Sequence variants of a nanobody directed at the toxin HicA

The target was the toxin HicA from Bacillota, with the sequence: MGRDEKLYEKIKNNPKSVTFEEIDRLLVNVAGFTKRNGSRASHFFYKHEKLKDINGFVNIPYAKPIKSIYIKKAIKAFEEVMGL

The starting nanobody (VHH), numbered sequentially along its chain, was: EVQLLESGGGEVQPGGSLRLSCAASGFTFSAYNMSWYRQAPGKQREWVSYINPRGSIDYAESVKGRFTISRDNAKNTLYLQMSSLRAEDTAVYYCAKAYLIARDPGDPSAVDMWGQGTLVTVKP

Predicted complex (target, then binder):
Amino acid sequence: MGRDEKLYEKIKNNPKSVTFEEIDRLLVNVAGFTKRNGSRASHFFYKHEKLKDINGFVNIPYAKPIKSIYIKKAIKAFEEVMGL
Amino acid sequence: EVQLLESGGGEVQPGGSLRLSCAASGFTFSAYNMSWYRQAPGKQREWVSYINPRGSIDYAESVKGRFTISRDNAKNTLYLQMSSLRAEDTAVYYCAKAYLIARDPGDPSAVDMWGQGTLVTVKP
């Protein structure tokens, strides 16, 4: 299994054990999201032209651990962008 | 561990039918493009058909109208229904799992994992 596929499967199956680096790499490097800093401290916003959401953003807080609700939302957005 | 296990191959008369199956495990089956490829003796492996996660399908020109690809995501199984079989369809048939970032479906470099193959022989 390729590196990107292993990353996706790991995050998909273990949303409670995901580091910021892992989800950031999946969104930016694999799916091509554009990252920008939010006005809130330690929040990052990810945008992609293929998102159908009216606002078009995924919000990921920098935390150890990241609450799985953010990871699950990010995975759904990733899957939408990738046509999964 | 990713596994792709083909079955359903065998000998058949010209004009006959076979149904191939590919049992998949070790990955989120529903998330990936799946394909059938085949390799005749002494020839390069060639693309036969693909099906994407949303059910979009395409076929190589040589099999259009005779072969039908399908998937059952609940059973993690890919199928190829072959009918009106001809001598030139004799080959080892391979189940193939694509990378997440799909490329041209006719390109073997788009394949992440291959099955071990199942032999189809169309007798004269």

All structures were predicted, and every outcome rests on their computed interfaces, with nothing measured experimentally.

The first candidate, Phe27Leu in CDR1, ranked level with the starting design and was not retained. Leu27 only grazed target Met1 and Glu9. The starting design could not be placed reliably on HicA, so there were no earlier contacts to compare.

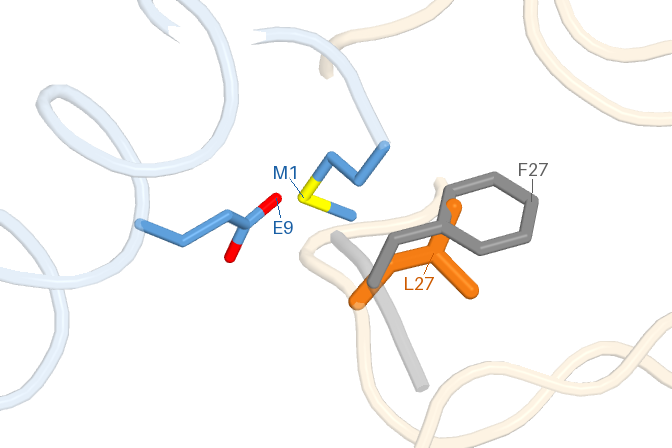
Phe27Leu near target Met1 and Glu9, with the old side chain in gray, the new one in orange and target residues in blue. Each close-up shows one of several predicted models, with close polar atoms joined by dashes; some don't hold up in repeat predictions, and the text doesn't count them.

Ile101Lys, in CDR3, gave a far better predicted binder and became the parent sequence. The complex now had a well-defined arrangement, in which Lys101 formed a salt bridge with target Asp4. Exchanging a branched hydrocarbon for a long, positively charged side chain probably helped to locate the loop beside this acidic residue.

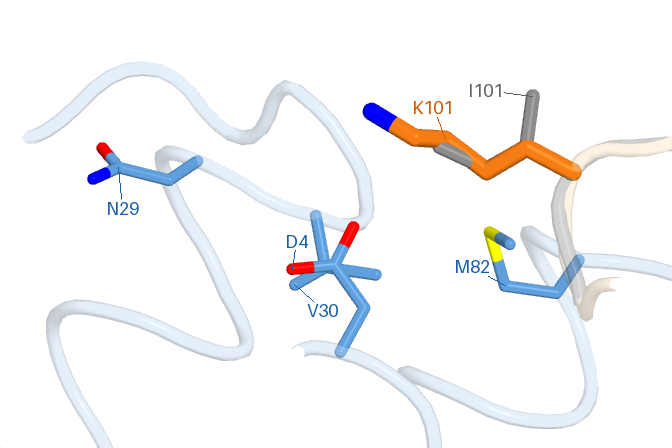
Ile101Lys with target Asp4, Asn29, Val30 and Met82.

The CDR1 mutation Ala31Ser was predicted to be harmless, without benefit, and was not kept. Serine preserved the packing of alanine against target Tyr8 and added a hydrogen bond to it, while binder Arg54 gained one to the backbone of target Leu84. These bonds may have done little more than replace bonds to water.

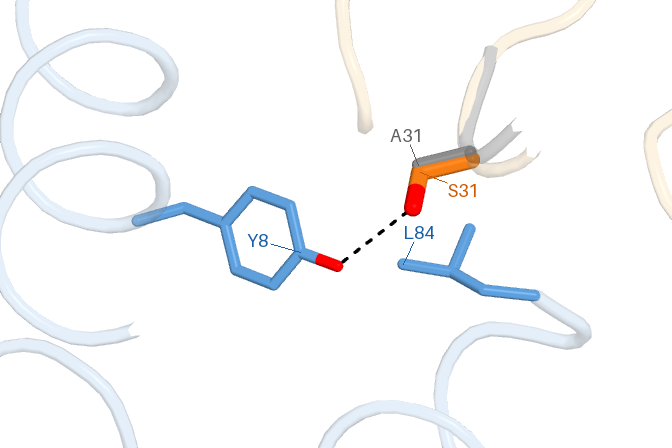
Ala31Ser beside target Tyr8 and Leu84.

With Tyr99Arg in CDR3, the candidate scored below the parent sequence. Tyr99 had rested against target Glu5, whereas arginine only brushed Gly2 and Glu5. Its complementary charge produced no salt bridge, suggesting that the ring's packing was more useful here.

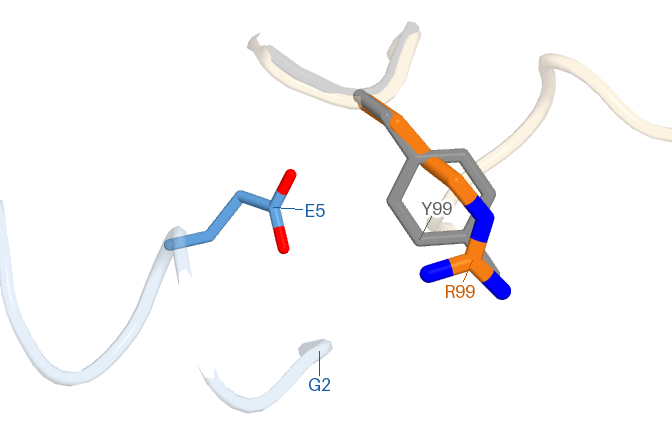
Tyr99Arg with target Gly2 and Glu5.

Combining Tyr99Ser, Leu100Met and Met113Val in CDR3 was predicted to be severely damaging and left no dependable binding mode. In the parent sequence, Tyr99 lay against target Glu5, and Leu100 hydrogen-bonded to Glu5 through its backbone while contacting Glu5, Tyr8 and Leu84. Met113 scarcely reached target Met1. The first two positions seemed to have more to lose, but this candidate could not separate their effects.

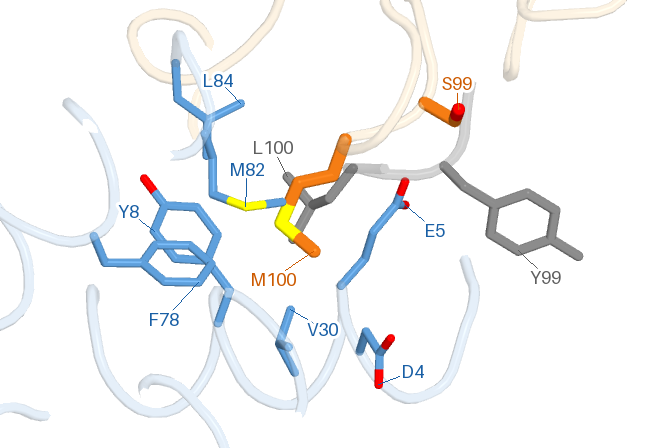
Leu100Met and Tyr99Ser among target residues including Glu5, Tyr8, Phe78 and Leu84.

A candidate bearing Phe27Asn, Tyr99Arg and Lys101Asn ranked far worse, and its position on the target was uncertain. It replaced the lysine paired with target Asp4, the tyrosine against Glu5 and a phenylalanine in marginal contact with Glu9. Tyr99Arg alone had been less harmful, so one or both asparagines probably added to the loss.

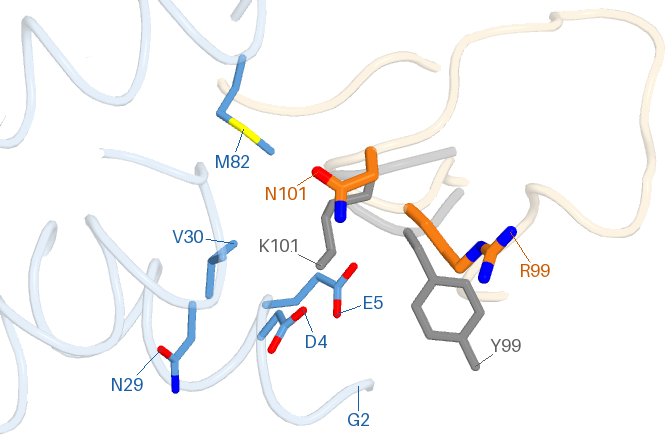
Lys101Asn and Tyr99Arg near target Asp4, Glu5, Val30 and Met82.

Tyr99Ser by itself was a far poorer predicted binder, again with no reliable placement. Serine is presumably too small to cover target Glu5 as the aromatic ring had. This one mutation was sufficient to account for the decline of the earlier triple mutant containing it, although that did not clear Leu100Met or Met113Val.

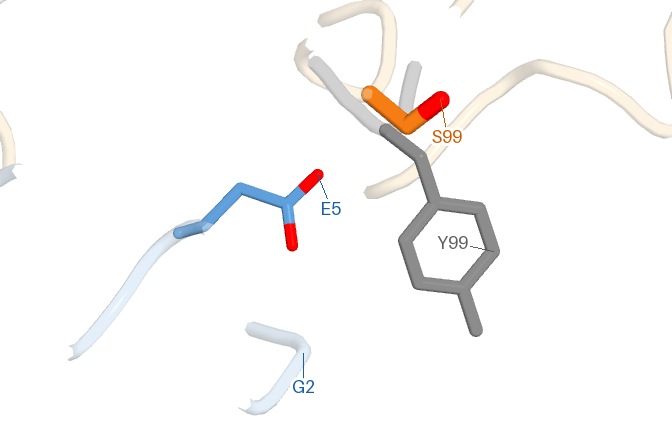
Tyr99Ser beside target Gly2 and Glu5.

Gly106Arg, in CDR3, was predicted to be advantageous and entered the parent sequence. Neither residue made a persistent contact with HicA, so direct contacts did not explain the gain. Replacing a flexible glycine may have altered the loop's conformation, or the added charge may have suited the acidic site from a distance.

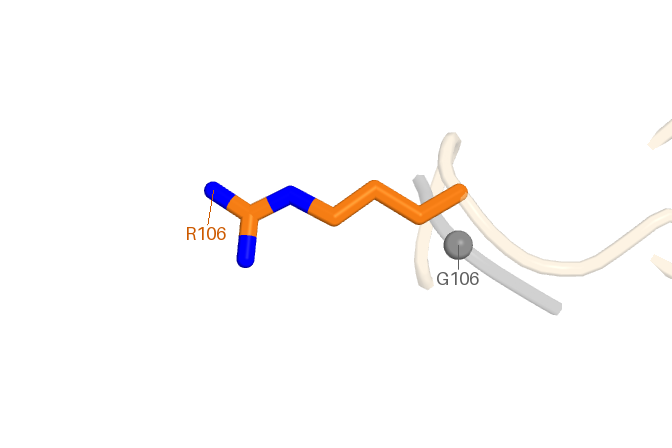
Gly106Arg, with no target residue close enough to be drawn.

Ala31Val left the ranking essentially unchanged, and alanine stayed. Valine maintained the contact with target Tyr8 and also reached Leu84, so there appeared to be room for a little more hydrophobic bulk, but no reward for it.

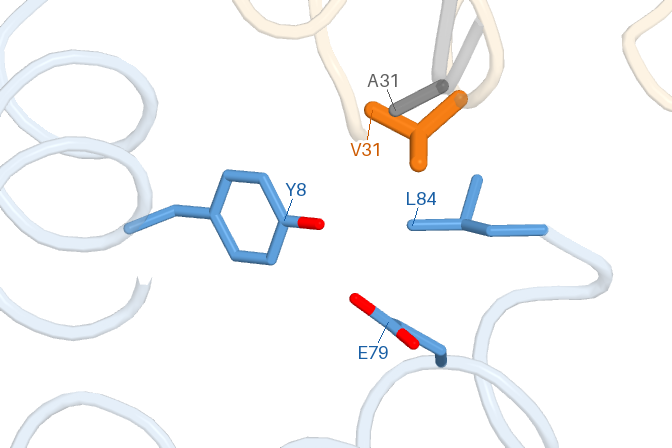
Ala31Val with target Tyr8, Glu79 and Leu84.

The reversion Lys101Ile ranked worse. In the parent sequence containing Arg106, Lys101 was modelled against target Val30 and Met82 instead of in a salt bridge with Asp4. Isoleucine lost this packing and made only glancing contact with target Asp4 and Glu5. The value of lysine may therefore have come from its reach as well as its charge.

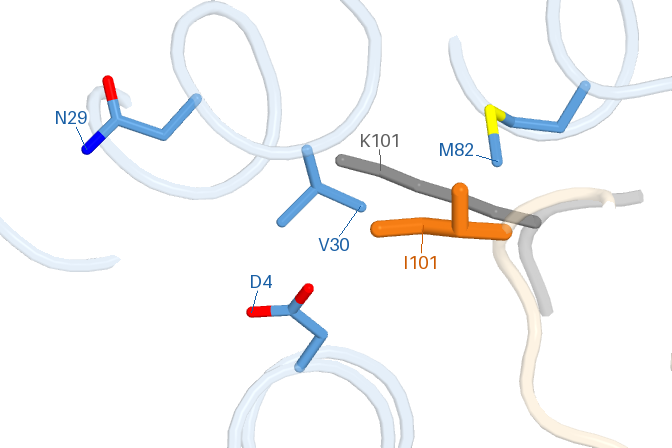
Lys101Ile near target Asp4, Asn29, Val30 and Met82.

Together, Gly26Ser, Ala31Val and Tyr32Arg in CDR1 scored far below the parent sequence and yielded no well-defined complex. Tyr32 had lain against target Glu5 and Glu9 and hydrogen-bonded to the latter, Ala31 had contacted Tyr8, and Gly26 had skimmed Met1. Since Ala31Val alone was tolerated, loss of the tyrosine was a plausible cause, although a backbone effect of Gly26Ser could not be excluded.

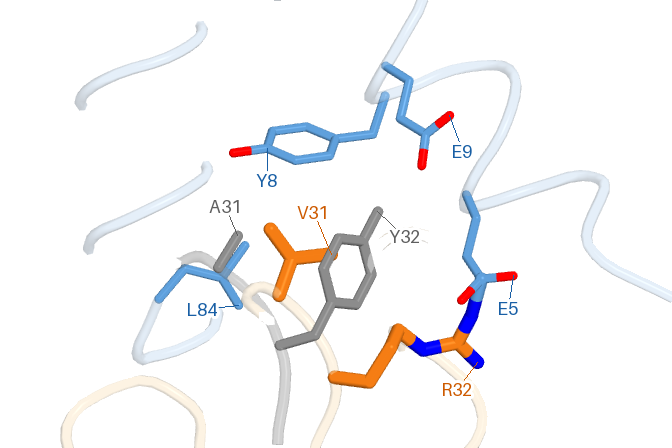
Ala31Val and Tyr32Arg with target Glu5, Tyr8, Glu9 and Leu84.

The combination of Ala31Ser and Asn33Thr in CDR1 with Ala110Gly in CDR3 ranked better, and all three were carried forward. Ser31 added a hydrogen bond to the existing packing on target Tyr8, while binder positions 33 and 110 had no sustained target contact before or after. Ala31Ser alone had been neutral in an earlier parent sequence, so the gain could not be assigned to that bond; indirect effects on the loops were also possible.

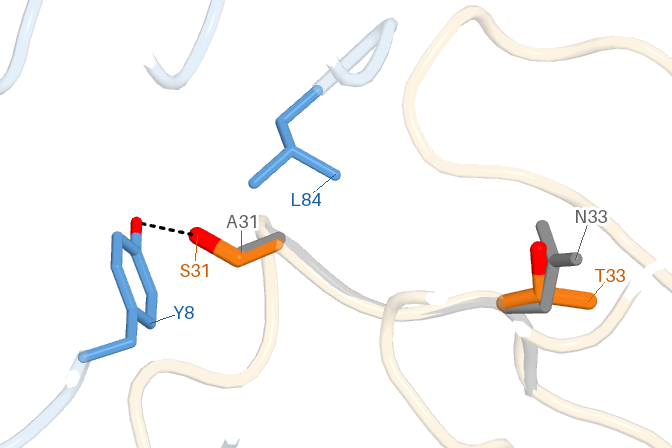
Ala31Ser and Asn33Thr with target Tyr8 and Leu84.

Leu100Asn was predicted to be very harmful. Leucine had nestled against target Glu5, Tyr8, Phe78 and Leu84, with its backbone hydrogen-bonded to Glu5, whereas the mutant could not be positioned with confidence. Asparagine is similar in size but polar, and its amide was probably ill suited to this largely hydrophobic patch.

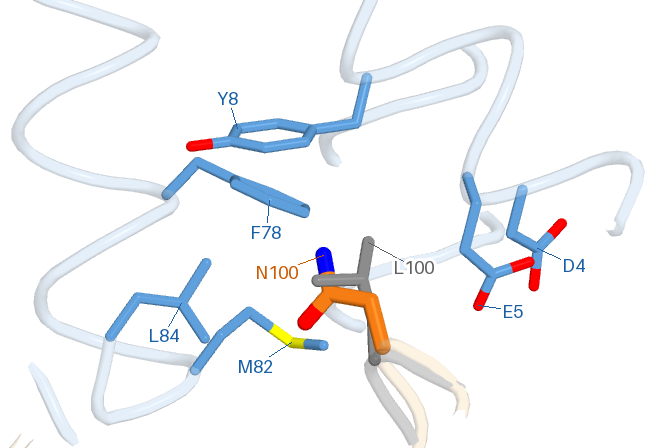
Leu100Asn laid onto the pose of the parent sequence, near target Glu5, Tyr8, Phe78 and Leu84.

In CDR2, Arg54Ile produced a poorer predicted binder. Arginine had packed against target Gly83, which isoleucine hardly reached, and binder Lys101 also lost its contact with target Val30. The shorter, branched side chain may have changed how the nanobody sat against the target's C-terminal end.

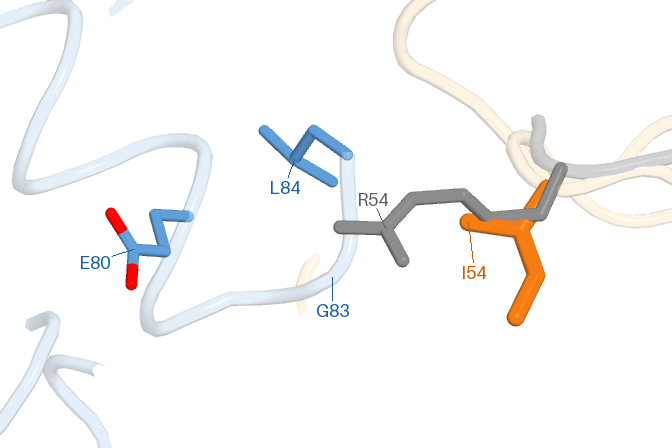
Arg54Ile with target Glu80, Gly83 and Leu84.

Lys101Arg was predicted to be tolerated, but did not displace the parent sequence. Arginine kept the contact with target Val30 and traded that with Met82 for a salt bridge to Asp4, while binder Met113 came to rest on target Met1. Either long, basic side chain appeared to serve.

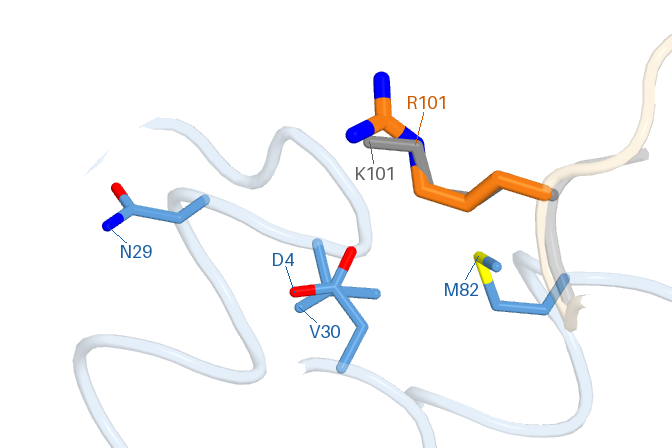
Lys101Arg among target Asp4, Asn29, Val30 and Met82.

The Arg54Leu candidate scored below the parent sequence. Leucine still packed against target Gly83, so the contacts did not explain the decline. As both aliphatic replacements fared worse, the length or charge of arginine probably mattered, perhaps because target Glu80 lay nearby.

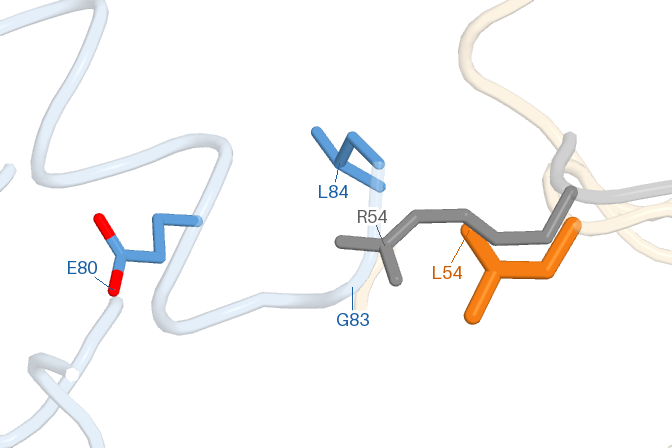
Arg54Leu near target Glu80, Gly83 and Leu84.

Tyr99Gly, Lys101Arg and Met113Val together ranked worse. Glycine retained only a trace of the tyrosine's contact with target Glu5, against which binder Asp112 now packed. Arg101 exchanged the packing of lysine on target Val30 and Met82 for a salt bridge with Asp4 and a hydrogen bond to the Asn29 backbone, and position 113 remained at the fringe of target Met1. Removal of the ring was the likeliest cause, though it was not isolated. The loss was milder than with Tyr99Ser, possibly because of the new contacts or the different parent sequence.

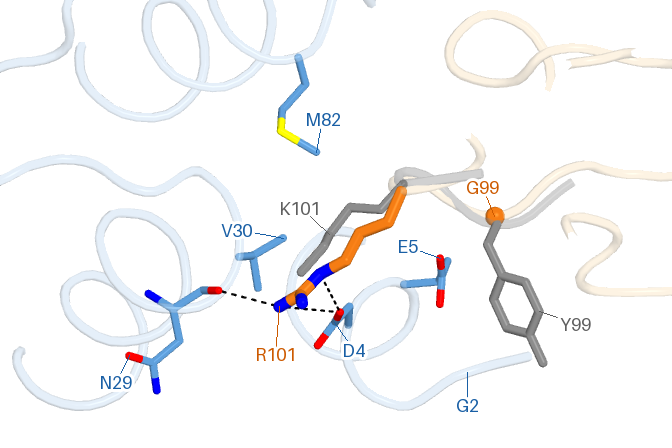
Lys101Arg and Tyr99Gly with target Asp4, Glu5, Asn29, Val30 and Met82.

Ser31Arg was predicted to be damaging. Arginine contacted target Tyr8, Glu79 and Leu84 and formed a salt bridge with Glu79, and binder Tyr32 gained packing on Tyr8. However, the serine's hydrogen bond was lost, and the new positive charge lay close to target Lys12. Repulsion or crowding may have outweighed the added contacts.

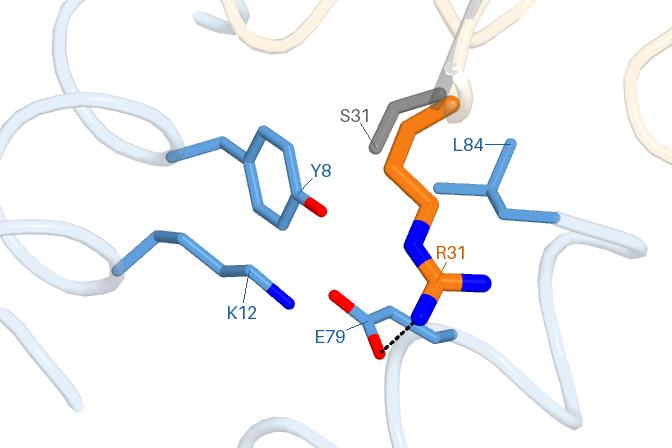
Ser31Arg among target Tyr8, Lys12, Glu79 and Leu84.

The best design overall carried Ala31Ser, Asn33Thr, Ile101Lys, Gly106Arg and Ala110Gly. It ranked far better than the starting design and had a confidently predicted interface. Its sequence was: EVQLLESGGGEVQPGGSLRLSCAASGFTFSSYTMSWYRQAPGKQREWVSYINPRGSIDYAESVKGRFTISRDNAKNTLYLQMSSLRAEDTAVYYCAKAYLKARDPRDPSGVDMWGQGTLVTVKP

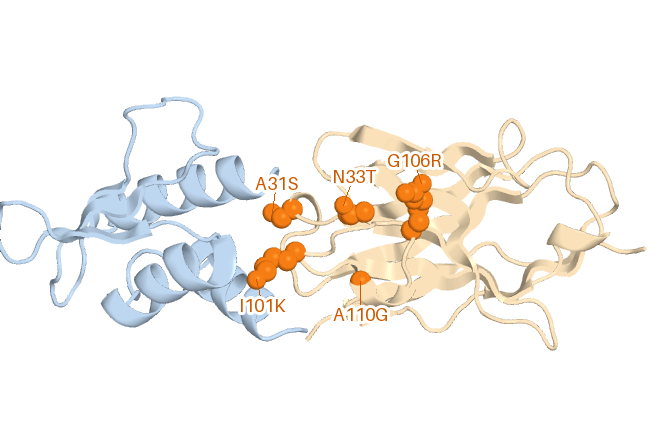
The whole final complex, with the target in pale blue, the binder in pale orange and side chains that differ from the start as orange spheres.

Taken together, the predictions favored a binder that covered the helical surface formed by target Glu5, Tyr8 and Glu9 and reached the neighboring C-terminal residues. In CDR3, this meant an aromatic ring at position 99 against target Glu5, a hydrophobic leucine at 100 against Tyr8, Phe78 and Leu84, and lysine or arginine at 101 near Asp4 and Val30. In CDR1, Thr28 and Tyr32 hydrogen-bonded to target Glu9, and position 31 suited a small, uncharged residue against Tyr8. In CDR2, Pro53 met target Leu84, and arginine was preferred at 54 beside Gly83. Binder Val2 and Asp112 contacted the target's N-terminus, although, like Thr28 and Pro53, they were never varied. Arg106 was favored without any lasting contact.

The predictions disfavored removing the ring at binder position 99, a polar amide at 100, the aliphatic residues tried at 54 and 101, and arginine at 31. Despite the site's many acidic residues, positive charge was favored only at particular positions, and an extra hydrogen bond or salt bridge did not guarantee a better predicted binder.